# Side-chain replacements in a minibinder against a Rhodothermales calcium-binding protein

An exposed β-strand offers backbone hydrogen bonds that many sequences could satisfy, so a partner must also accommodate the side chains along it. On this calcium-binding protein from Rhodothermales, the site combined two such strands, a glycine-rich turn and a mixture of isoleucines, glutamates and arginines. The reported structures and effects on binding are a prediction model's presumably sensible estimates, and none was measured.

Target sequence: MSLGQSAQDIALTSAVAGQALDRSLVGTGFDSNTASVSVQGDGNVALVSQRGYGNRLGLDITGSFNEVDLYQRGVDNLLLADITGDGNRLVDSFQAGSDNVYRLRLDGVDNTEHSIRQYGPGNTASQVVGAGMTPASIEQYGGAEISIIRR

Starting binder sequence: MKKVLSKEDEKKIRKEGEELLELLIETNPDETYKKASFDAYYDPDTNRIVNKFYLELESGGIIEVTVKFRAPKNFDSLNYYKDFKLR

The two are predicted to dock like this:
């Protein structure tokens, strides 16, 4: 672990009611955290933070009244979420440790709530959820790979 | 290195998969299912236990779940559901 290029505790937070928000943060070091957050629509809240090295976050929200509150802590964690719909909540969610992966696609769903909690190392989860369905909340400790498709 | 499984080991693996199916159904207690099926097996190429679930809801939706985890050295004390929770 190199002390010369330590990652900073980066909080990419924005509370945007009624406005579009695009935010990208790309670190300049090899072990830097990266984040891309795009929010389109009204009444959405996106709160994301990253602490550590090599963590990557991509969040796209399209719709209204969605709330996302996420954090990553550790090394090489990946979180990608694509949320289309209204009133969806992805909260009480985090990746802690190393090499955790969560991929989420909510495709035209409304009024759902779930959490993802991964206590590393090496947990992998993905969910693809279509209209009329709901995502599951997932909590992982032991490196399992979980894939859920609800369509 | 490949494991050679006994019939008893295969039965334990399927029993654990059946318990995981029950857990999955419990996460949606208000749903009525038209069809529910599963398979659970050891994959020697990846040294993992693989569980695959296929559920059809009376409402018309389809749920497909795959859960993979590293195979234990000893199948006598399978307890994979401690490694994650679904709700």
């Amino acid at each position: 672990m190199s002390l010369g290029q330590s990652a900073q505790d980066i909080a990419l937070t924005s509370a945007v009611a009624g406005q579009a928000l695009d935010r990208s943060l790309v670190g300049t070091g090899f072990d830097s955290n990266t984040a891309s957050v795009s929010v389109q629509g009204d009444g959405n809240v996106a709160l994301v933070s990253q602490r550590g090295y090599g963590n990557r976050l991509g969040l796209d929200i399209t719709g209204s009244f969605n709330e996302v509150d996420l954090y990553q802590r550790g090394v090489d964690n990946l979180l990608l979420a694509d949320i289309t719909g209204d009133g969806n909540r992805l909260v009480d969610s985090f990746q802690a440790g190393s090499d955790n992966v969560y991929r989420l696609r909510l495709d035209g769903v409304d009024n759902t709530e779930h959490s993802i909690r991964q206590y590393g190392p090496g947990n992998t989860a993905s969910q693809v959820v279509g209209a009329g369905m709901t995502p599951a909340s997932i909590e992982q400790y032991g490196g399992a790979e979980i894939s859920i498709i609800r369509r | 290195m490949k494991k050679v499984l006994s019939k008893e080991d295969e039965k334990k693996i399927r029993k654990e998969g059946e318990e995981l199916l029950e857990l999955l159904i419990e996460t949606n207690p208000d749903e009525t299912y038209k069809k529910a099926s599963f398979d659970a097996y050891y994959d020697p190429d990846t040294n993992r236990i693989v569980n695959k679930f296929y559920l059809e809801l009376e409402s018309g939706g389809i749920i497909e779940v795959t859960v993979k985890f590293r195979a234990p050295k000893n199948f006598d004390s399978l307890n994979y559901y401690k490694d994650f929770k679904l709700r």

Residues numbered up to 87 belong to the binder, and higher numbers to the target. In the starting model, binder strand 3 paired with the target from Glu145 to Arg151, and strand 4 paired with Ser137 and Glu139. A script chose the replacements. Each design was built on and compared with the template, the best sequence so far.

## Arg48→Tyr and Ile63→Tyr

Arg48→Tyr with Ile63→Tyr was predicted to impair binding. Position 48, in strand 2, only grazed target Glu145 with either side chain. Tyr63, in strand 3, lay against Met133 and Arg150 as isoleucine had, and binder Lys68 gained a salt bridge to Glu145. These contacts did not explain the decline.

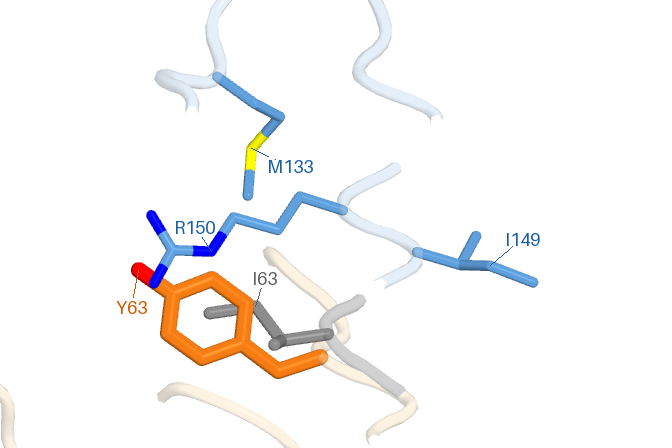
Ile63→Tyr near Met133, Ile149 and Arg150, with the old side chain gray, the new one orange and target residues blue. Here and below, any dashes link polar atoms that lie close in one sampled model; the text goes by what most predictions agree on, which may be fewer bonds.

## Asn28→Glu and Ser37→Lys

The combination of Asn28→Glu and Ser37→Lys was predicted to be tolerated, without a net gain. Loop residue Asn28 had only brushed target Thr134 and Arg150, whereas glutamate formed a salt bridge with Arg150. Position 37, in strand 1, made no lasting target contact in either form. The template was retained.

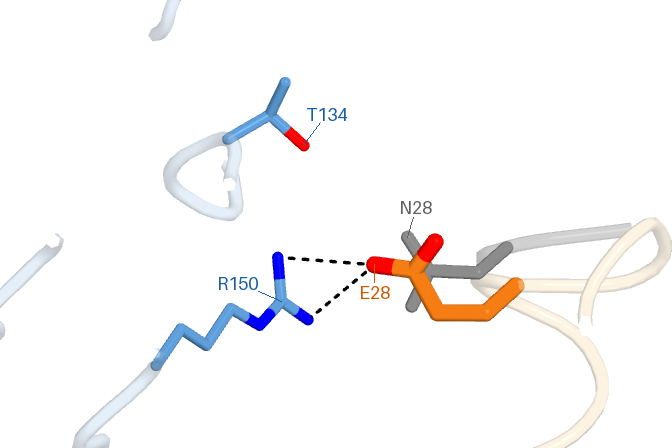
Asn28→Glu beside target Thr134 and Arg150.

## Ile62→Phe and Leu86→His

With Ile62→Phe and Leu86→His, the modelled interface deteriorated severely, and no reliable binding arrangement emerged. Ile62 had paired with the backbone of target Arg151 and rested against that residue, while Leu86 in strand 4 had covered Ile138. A bulky ring at one site or a polar ring at the other could have been responsible.

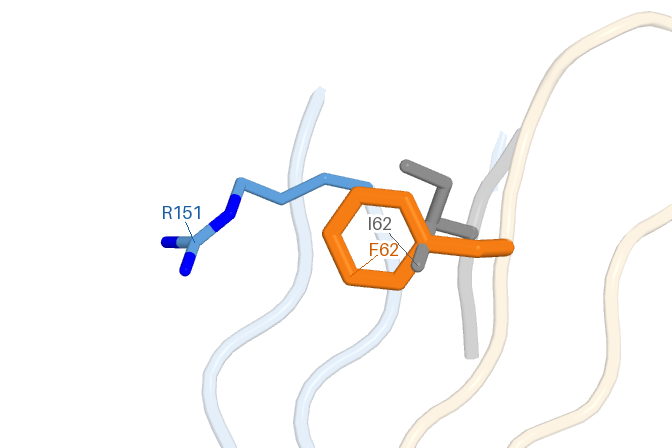
Ile62→Phe beside target Arg151.

## Phe84→Asn and Lys85→Arg

Predicted binding was much weaker after Phe84→Asn and Lys85→Arg in strand 4. Phenylalanine had spanned target Gln140, Ala144 and Ile146, but asparagine reached only Ile146. Arg85 kept the backbone bond to Glu139 and added a salt bridge, while binder Asp83 lost its bond to Gly142. The new charge pair may have been poor compensation for the lost aromatic surface.

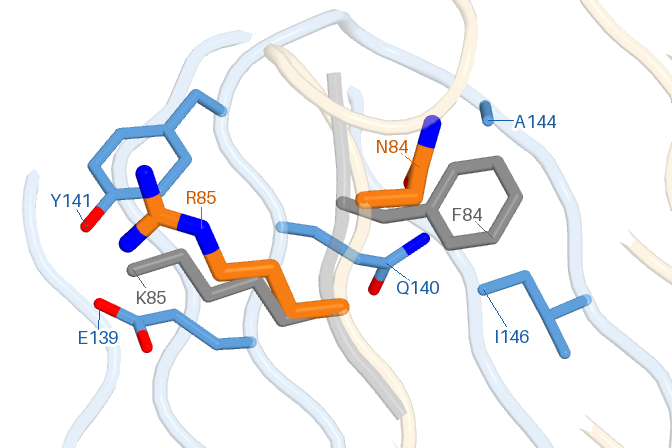
Phe84→Asn and Lys85→Arg with target Glu139, Gln140, Tyr141, Ala144 and Ile146.

## Glu64→Leu and Lys68→His

Glu64→Leu and Lys68→His, both in strand 3, were expected to hurt considerably. The backbone bonds to target Ile149 and Glu145 survived. However, Leu64 could not reproduce the salt bridge to Arg151, and His68 no longer lay against Glu145. Both positions had offered a charge opposite to the target's, which probably suited them.

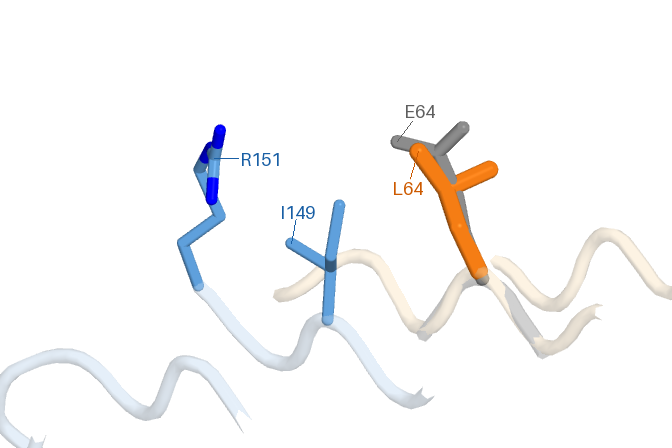
Glu64→Leu beside target Ile149 and Arg151.

## Ile63→Tyr and Arg87→Tyr

Pairing Ile63→Tyr with Arg87→Tyr was predicted to be damaging. Tyr63 exchanged contact with target Met133 for Ile148 and added a hydrogen bond to Arg150. The terminal Tyr87 kept its backbone bond to Ser137, leaned on that residue and hydrogen-bonded to Arg117. Binder Asp83 lost its hold on Gly142, which may have outweighed these gains.

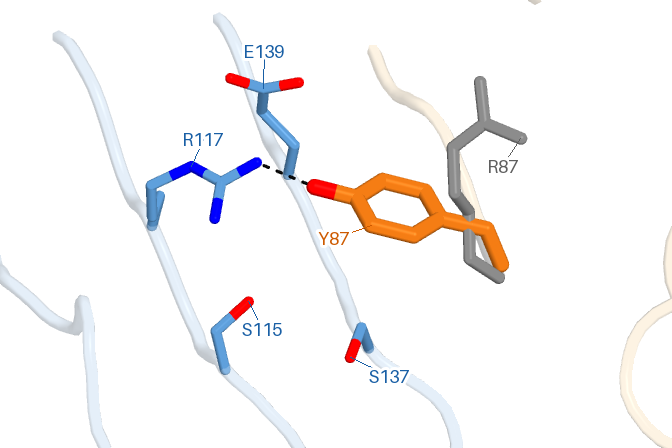
Arg87→Tyr among target Ser115, Arg117, Ser137 and Glu139.

## Asn28→Asp and Lys68→Arg

The modelled interface deteriorated with Asn28→Asp and Lys68→Arg. Arg68 preserved lysine's contacts with target Glu145 and added a salt bridge. Asp28, shorter than the glutamate tried earlier, made no steady contact, and Asp83 again let go of Gly142. An added salt bridge thus did not guarantee a better design.

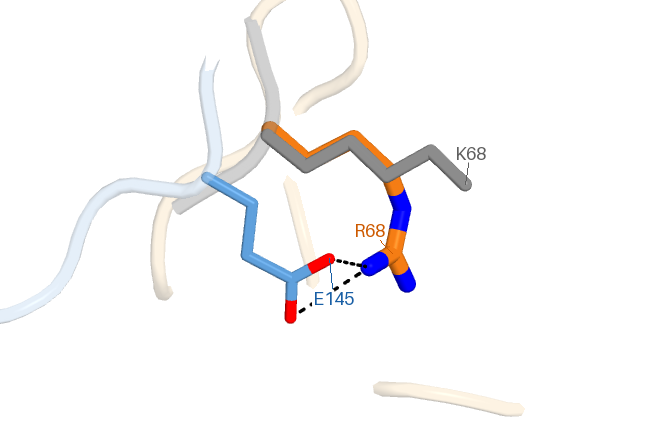
Lys68→Arg beside target Glu145.

## Ile62→Met and Ile63→Asp

Ile62→Met together with Ile63→Asp was predicted to improve binding, and this design became the template. Met62 kept the backbone bond to target Arg151 but no longer packed against it. Asp63 gave up Met133 and formed a salt bridge with Arg150.

Elsewhere, binder Thr27 settled against Ala136, Asn28 against Arg150, and Arg87 hydrogen-bonded to Ser115. Placing a carboxylate beside Arg150 was a plausible source of the gain, although neither replacement was tested alone.

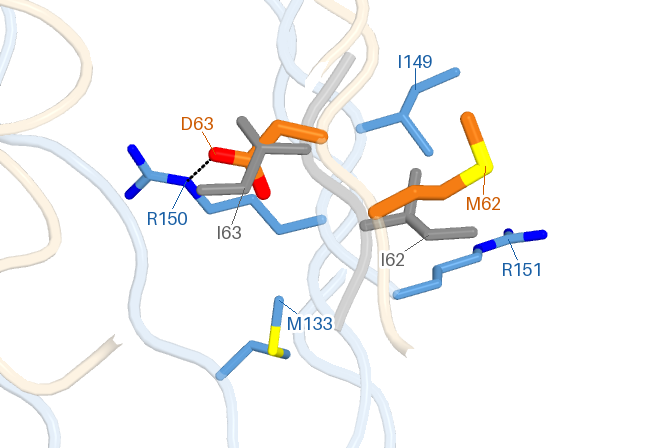
Ile62→Met and Ile63→Asp with target Met133, Ile149, Arg150 and Arg151.

## Thr27→Arg and Asp83→Asn

Thr27→Arg with Asp83→Asn was predicted to be highly damaging. Thr27, in helix 1, had touched target Ala136 and hydrogen-bonded to Arg150. Arginine held neither contact, and neighboring Asn28 also left Arg150. In the loop before strand 4, Asn83 kept the backbone bond to Tyr141 but lost that to Gly142. A positive side chain may have been unwelcome near Arg150.

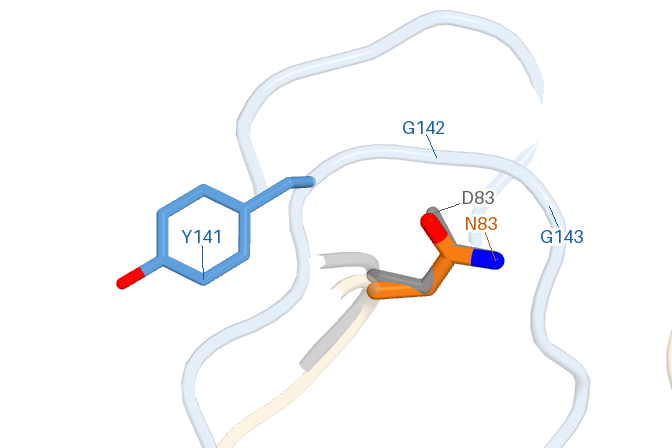
Asp83→Asn beside target Tyr141, Gly142 and Gly143.

## Leu24→Glu and Tyr33→Trp

Leu24→Glu and Tyr33→Trp were expected to hurt greatly, and the model could not place the binder with confidence. Leu24 in helix 1 and Tyr33 in a loop had made only marginal contact with target Arg150. Lost contacts therefore explained little, although a new charge or a larger ring might have disturbed the binder's own packing.

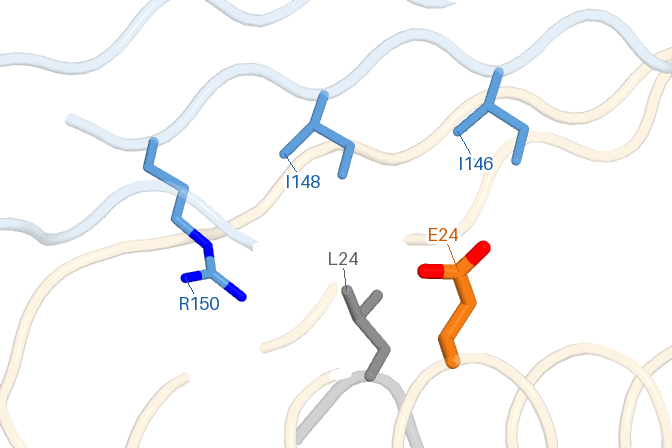
Leu24→Glu near target Ile146, Ile148 and Arg150.

## Lys68→Ile and Arg87→Ala

The design carrying Lys68→Ile and Arg87→Ala had far weaker predicted binding. The backbone partner of position 68 changed from target Glu145 to Ser147, and Met62 lost its bond to Arg151, suggesting that the strand had slipped. Ala87 escaped the like charge of Arg117 but kept only the backbone bond to Ser137, forfeiting the packing there and the bond to Ser115. Binder Asn28 and Leu57 also lost contact with Arg150 and Met133, respectively.

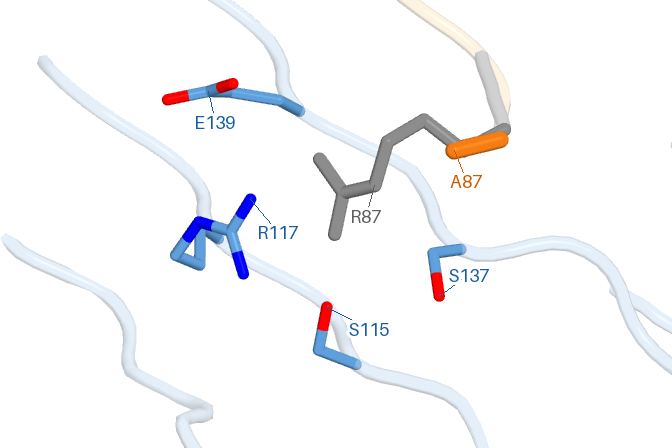
Arg87→Ala among target Ser115, Arg117, Ser137 and Glu139.

## Met62→Thr and Val67→Ile

Met62→Thr and Val67→Ile were predicted to be advantageous, and both were carried into the new template. Thr62 maintained the backbone bond to target Arg151, and Ile67 lay on Ile146 as valine had. The unchanged contacts left the gain unexplained. Threonine's preference for β-strands or isoleucine's extra nonpolar bulk might have contributed.

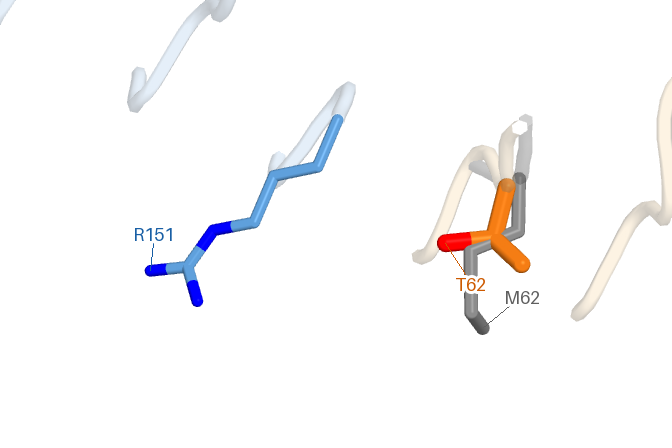
Met62→Thr beside target Arg151.

## Thr27→Arg and Asp83→Asn on the Thr62/Ile67 template

On this template, Thr27→Arg with Asp83→Asn was predicted to impair binding. Arg27 touched target Ala136 and hydrogen-bonded to the Pro135 backbone, but brought its positive charge close to Arg150 in place of threonine's hydrogen bond. Asn28 again lost contact with Arg150. Position 83 kept its backbone bond to Tyr141, so position 27 seemed the likelier cause.

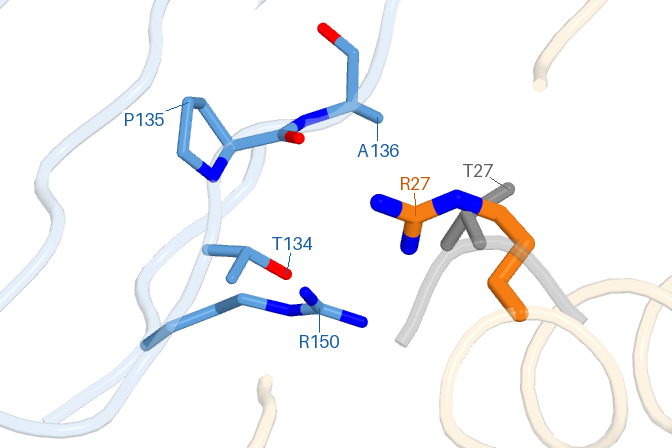
Thr27→Arg with target Thr134, Pro135, Ala136 and Arg150.

## Thr27→Arg and Leu86→Ile

The modelled interface deteriorated sharply when Thr27→Arg was combined with Leu86→Ile. Arg27 found no stable partner, and position 86 moved from target Ile138 to Ile146. Binder Asn28, Arg48 and Arg87 lost contacts with Arg150, Gly143 and Ser115, respectively. Isoleucine branches closer to the backbone than leucine, and that shape may have compounded the disturbance around Arg150.

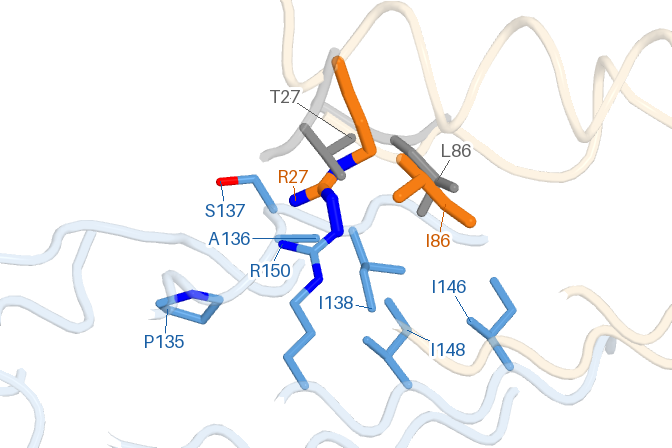
Leu86→Ile and Thr27→Arg with target residues including Ala136, Ile138, Ile146 and Arg150.

## Asn28→Glu and Asp83→Asn

Asn28→Glu with Asp83→Asn left predicted binding essentially unchanged, and the template stood. Glu28 stayed against target Arg150 and added a salt bridge, while Asn83 bonded to the backbone of Gly142 as well as Tyr141. The tolerance of Asn83 here further implicated Arg27 in the earlier declines.

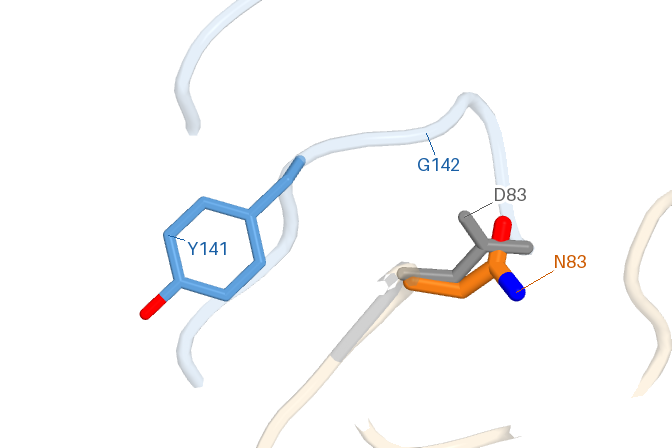
Asp83→Asn beside target Tyr141 and Gly142.

## Thr27→Arg and Asn28→Glu

Predicted binding was weaker with the adjacent replacements Thr27→Arg and Asn28→Glu. Glu28 formed a hydrogen bond to target Thr134 and a salt bridge to Arg150, and Leu86 gained contact with Ile146. Arg27 remained on Ala136 but again traded threonine's hydrogen bond for a like charge near Arg150. The neighboring acid apparently could not offset that exchange.

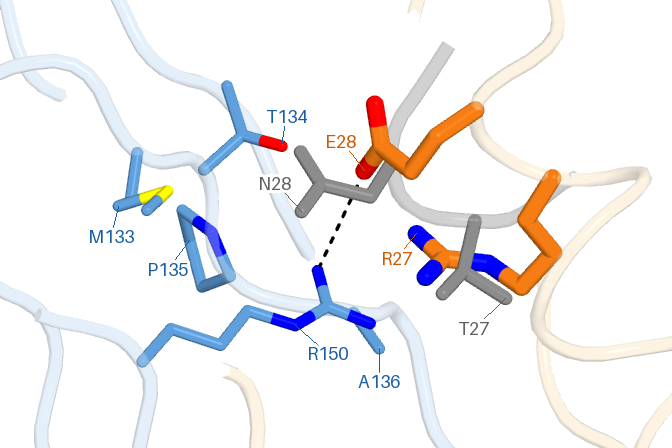
Thr27→Arg and Asn28→Glu with target residues Met133 through Ala136 and Arg150.

## Asn28→Glu and Phe84→Trp

Asn28→Glu and Phe84→Trp were predicted to impair binding severely. Glu28 again bridged to target Arg150, Trp84 added Ala144 to phenylalanine's contacts with Gln140 and Ile146, and Leu86 reached Ile146. However, Thr27 left Ala136 and Arg48 lost its bond to the Gly143 backbone. Because Glu28 had been tolerated in other pairings, the larger ring was the likelier cause, perhaps by displacing the binder.

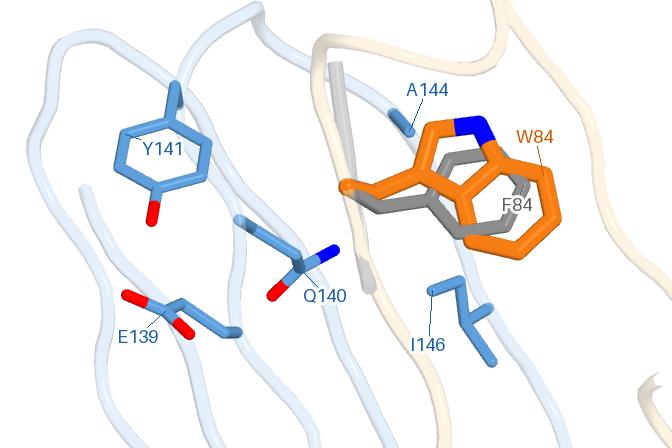
Phe84→Trp with target Glu139, Gln140, Tyr141, Ala144 and Ile146.

## Asp63→Tyr and Ile67→Leu

Asp63→Tyr with Ile67→Leu was expected to hurt substantially. Tyr63 lay against target Ile148 and Arg150 but could not keep the salt bridge. Thr27 lost its contacts with Ala136 and Arg150, and Asn28 exchanged packing on Arg150 for a hydrogen bond. Leu67 still touched Ile146, and Glu64 regained a salt bridge to Arg151. Disruption around Arg150 was a plausible cause, although leucine's shape could also have mattered.

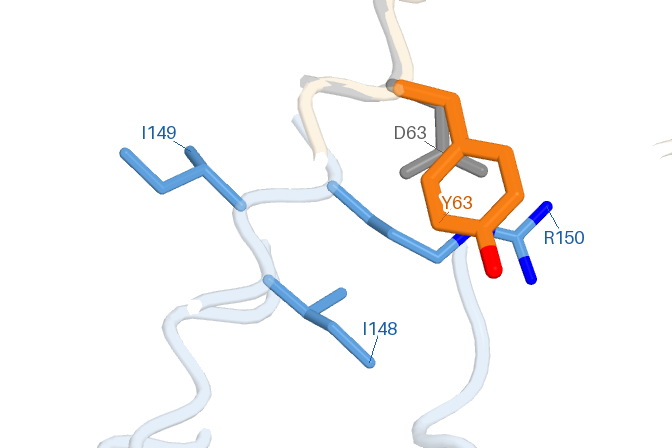
Asp63→Tyr beside target Ile148, Ile149 and Arg150.

## Asp83→Ser and Lys85→Arg

After Asp83→Ser and Lys85→Arg, predicted binding was much weaker. Both positions kept their backbone bonds, to target Tyr141 and Glu139, respectively, and the only loss was the bond from Arg48 to Gly143. So small a change did not account for the decline. Arg85 had now appeared in two poor designs, which also cast doubt on blaming Asn84 alone for the earlier one.

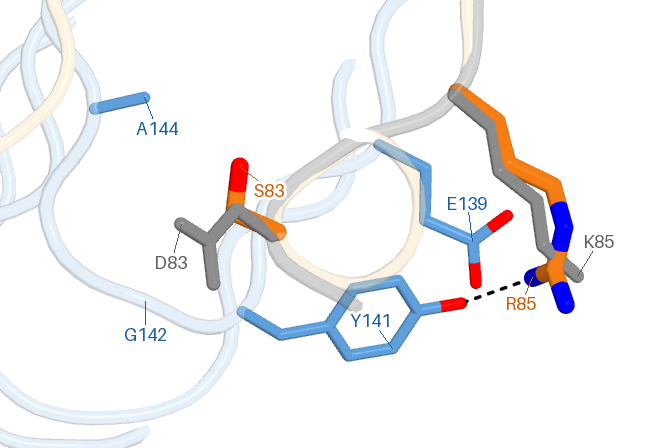
Asp83→Ser and Lys85→Arg with target Glu139, Tyr141, Gly142 and Ala144.

## The resulting design

The best design overall carried Ile62→Thr, Ile63→Asp and Val67→Ile. Its predicted binding was stronger than that of the starting binder, and its interface was modelled with confidence.

Final binder sequence: MKKVLSKEDEKKIRKEGEELLELLIETNPDETYKKASFDAYYDPDTNRIVNKFYLELESGGTDEVTIKFRAPKNFDSLNYYKDFKLR

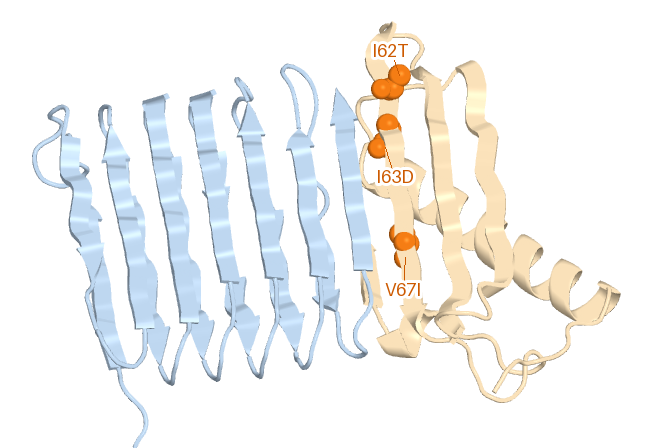
The whole final complex, with the target pale blue, the binder pale orange and side chains that differ from the start shown as orange spheres.

## What the target wants from a binder

The predictions favored backbone pairing through binder positions 62, 64, 66 and 68 on one side and 83, 85 and 87 on the other. Nonpolar side chains covered the target between them: Val65 on Ile148, Ile67 on Ile146, Phe69 on Ala144, Phe84 on Gln140 and Ile146, and Leu86 on Ile138, with Leu57 on Met133 nearby. Shape appeared to matter, since designs with Asn84, Trp84, His86, Ile86 or Leu67 all fared much worse.

Around target Arg150, the predictions favored an acid at 63, a small hydrogen-bonding threonine at 27, and asparagine or glutamate at 28. Every design with Arg27 or Tyr63 fell behind its template. Position 62 did well with threonine, and 83 accepted aspartate or asparagine. The models also supported keeping Arg48 and Lys68 near target Glu145, along with Glu64, Lys85, Arg87, Leu24 and Tyr33.

Because replacements came in pairs, these preferences remained inferences. Overall, the predictions favored close-fitting nonpolar residues and compact polar partners for Arg150, and argued against adding bulk or salt bridges at the expense of existing contacts.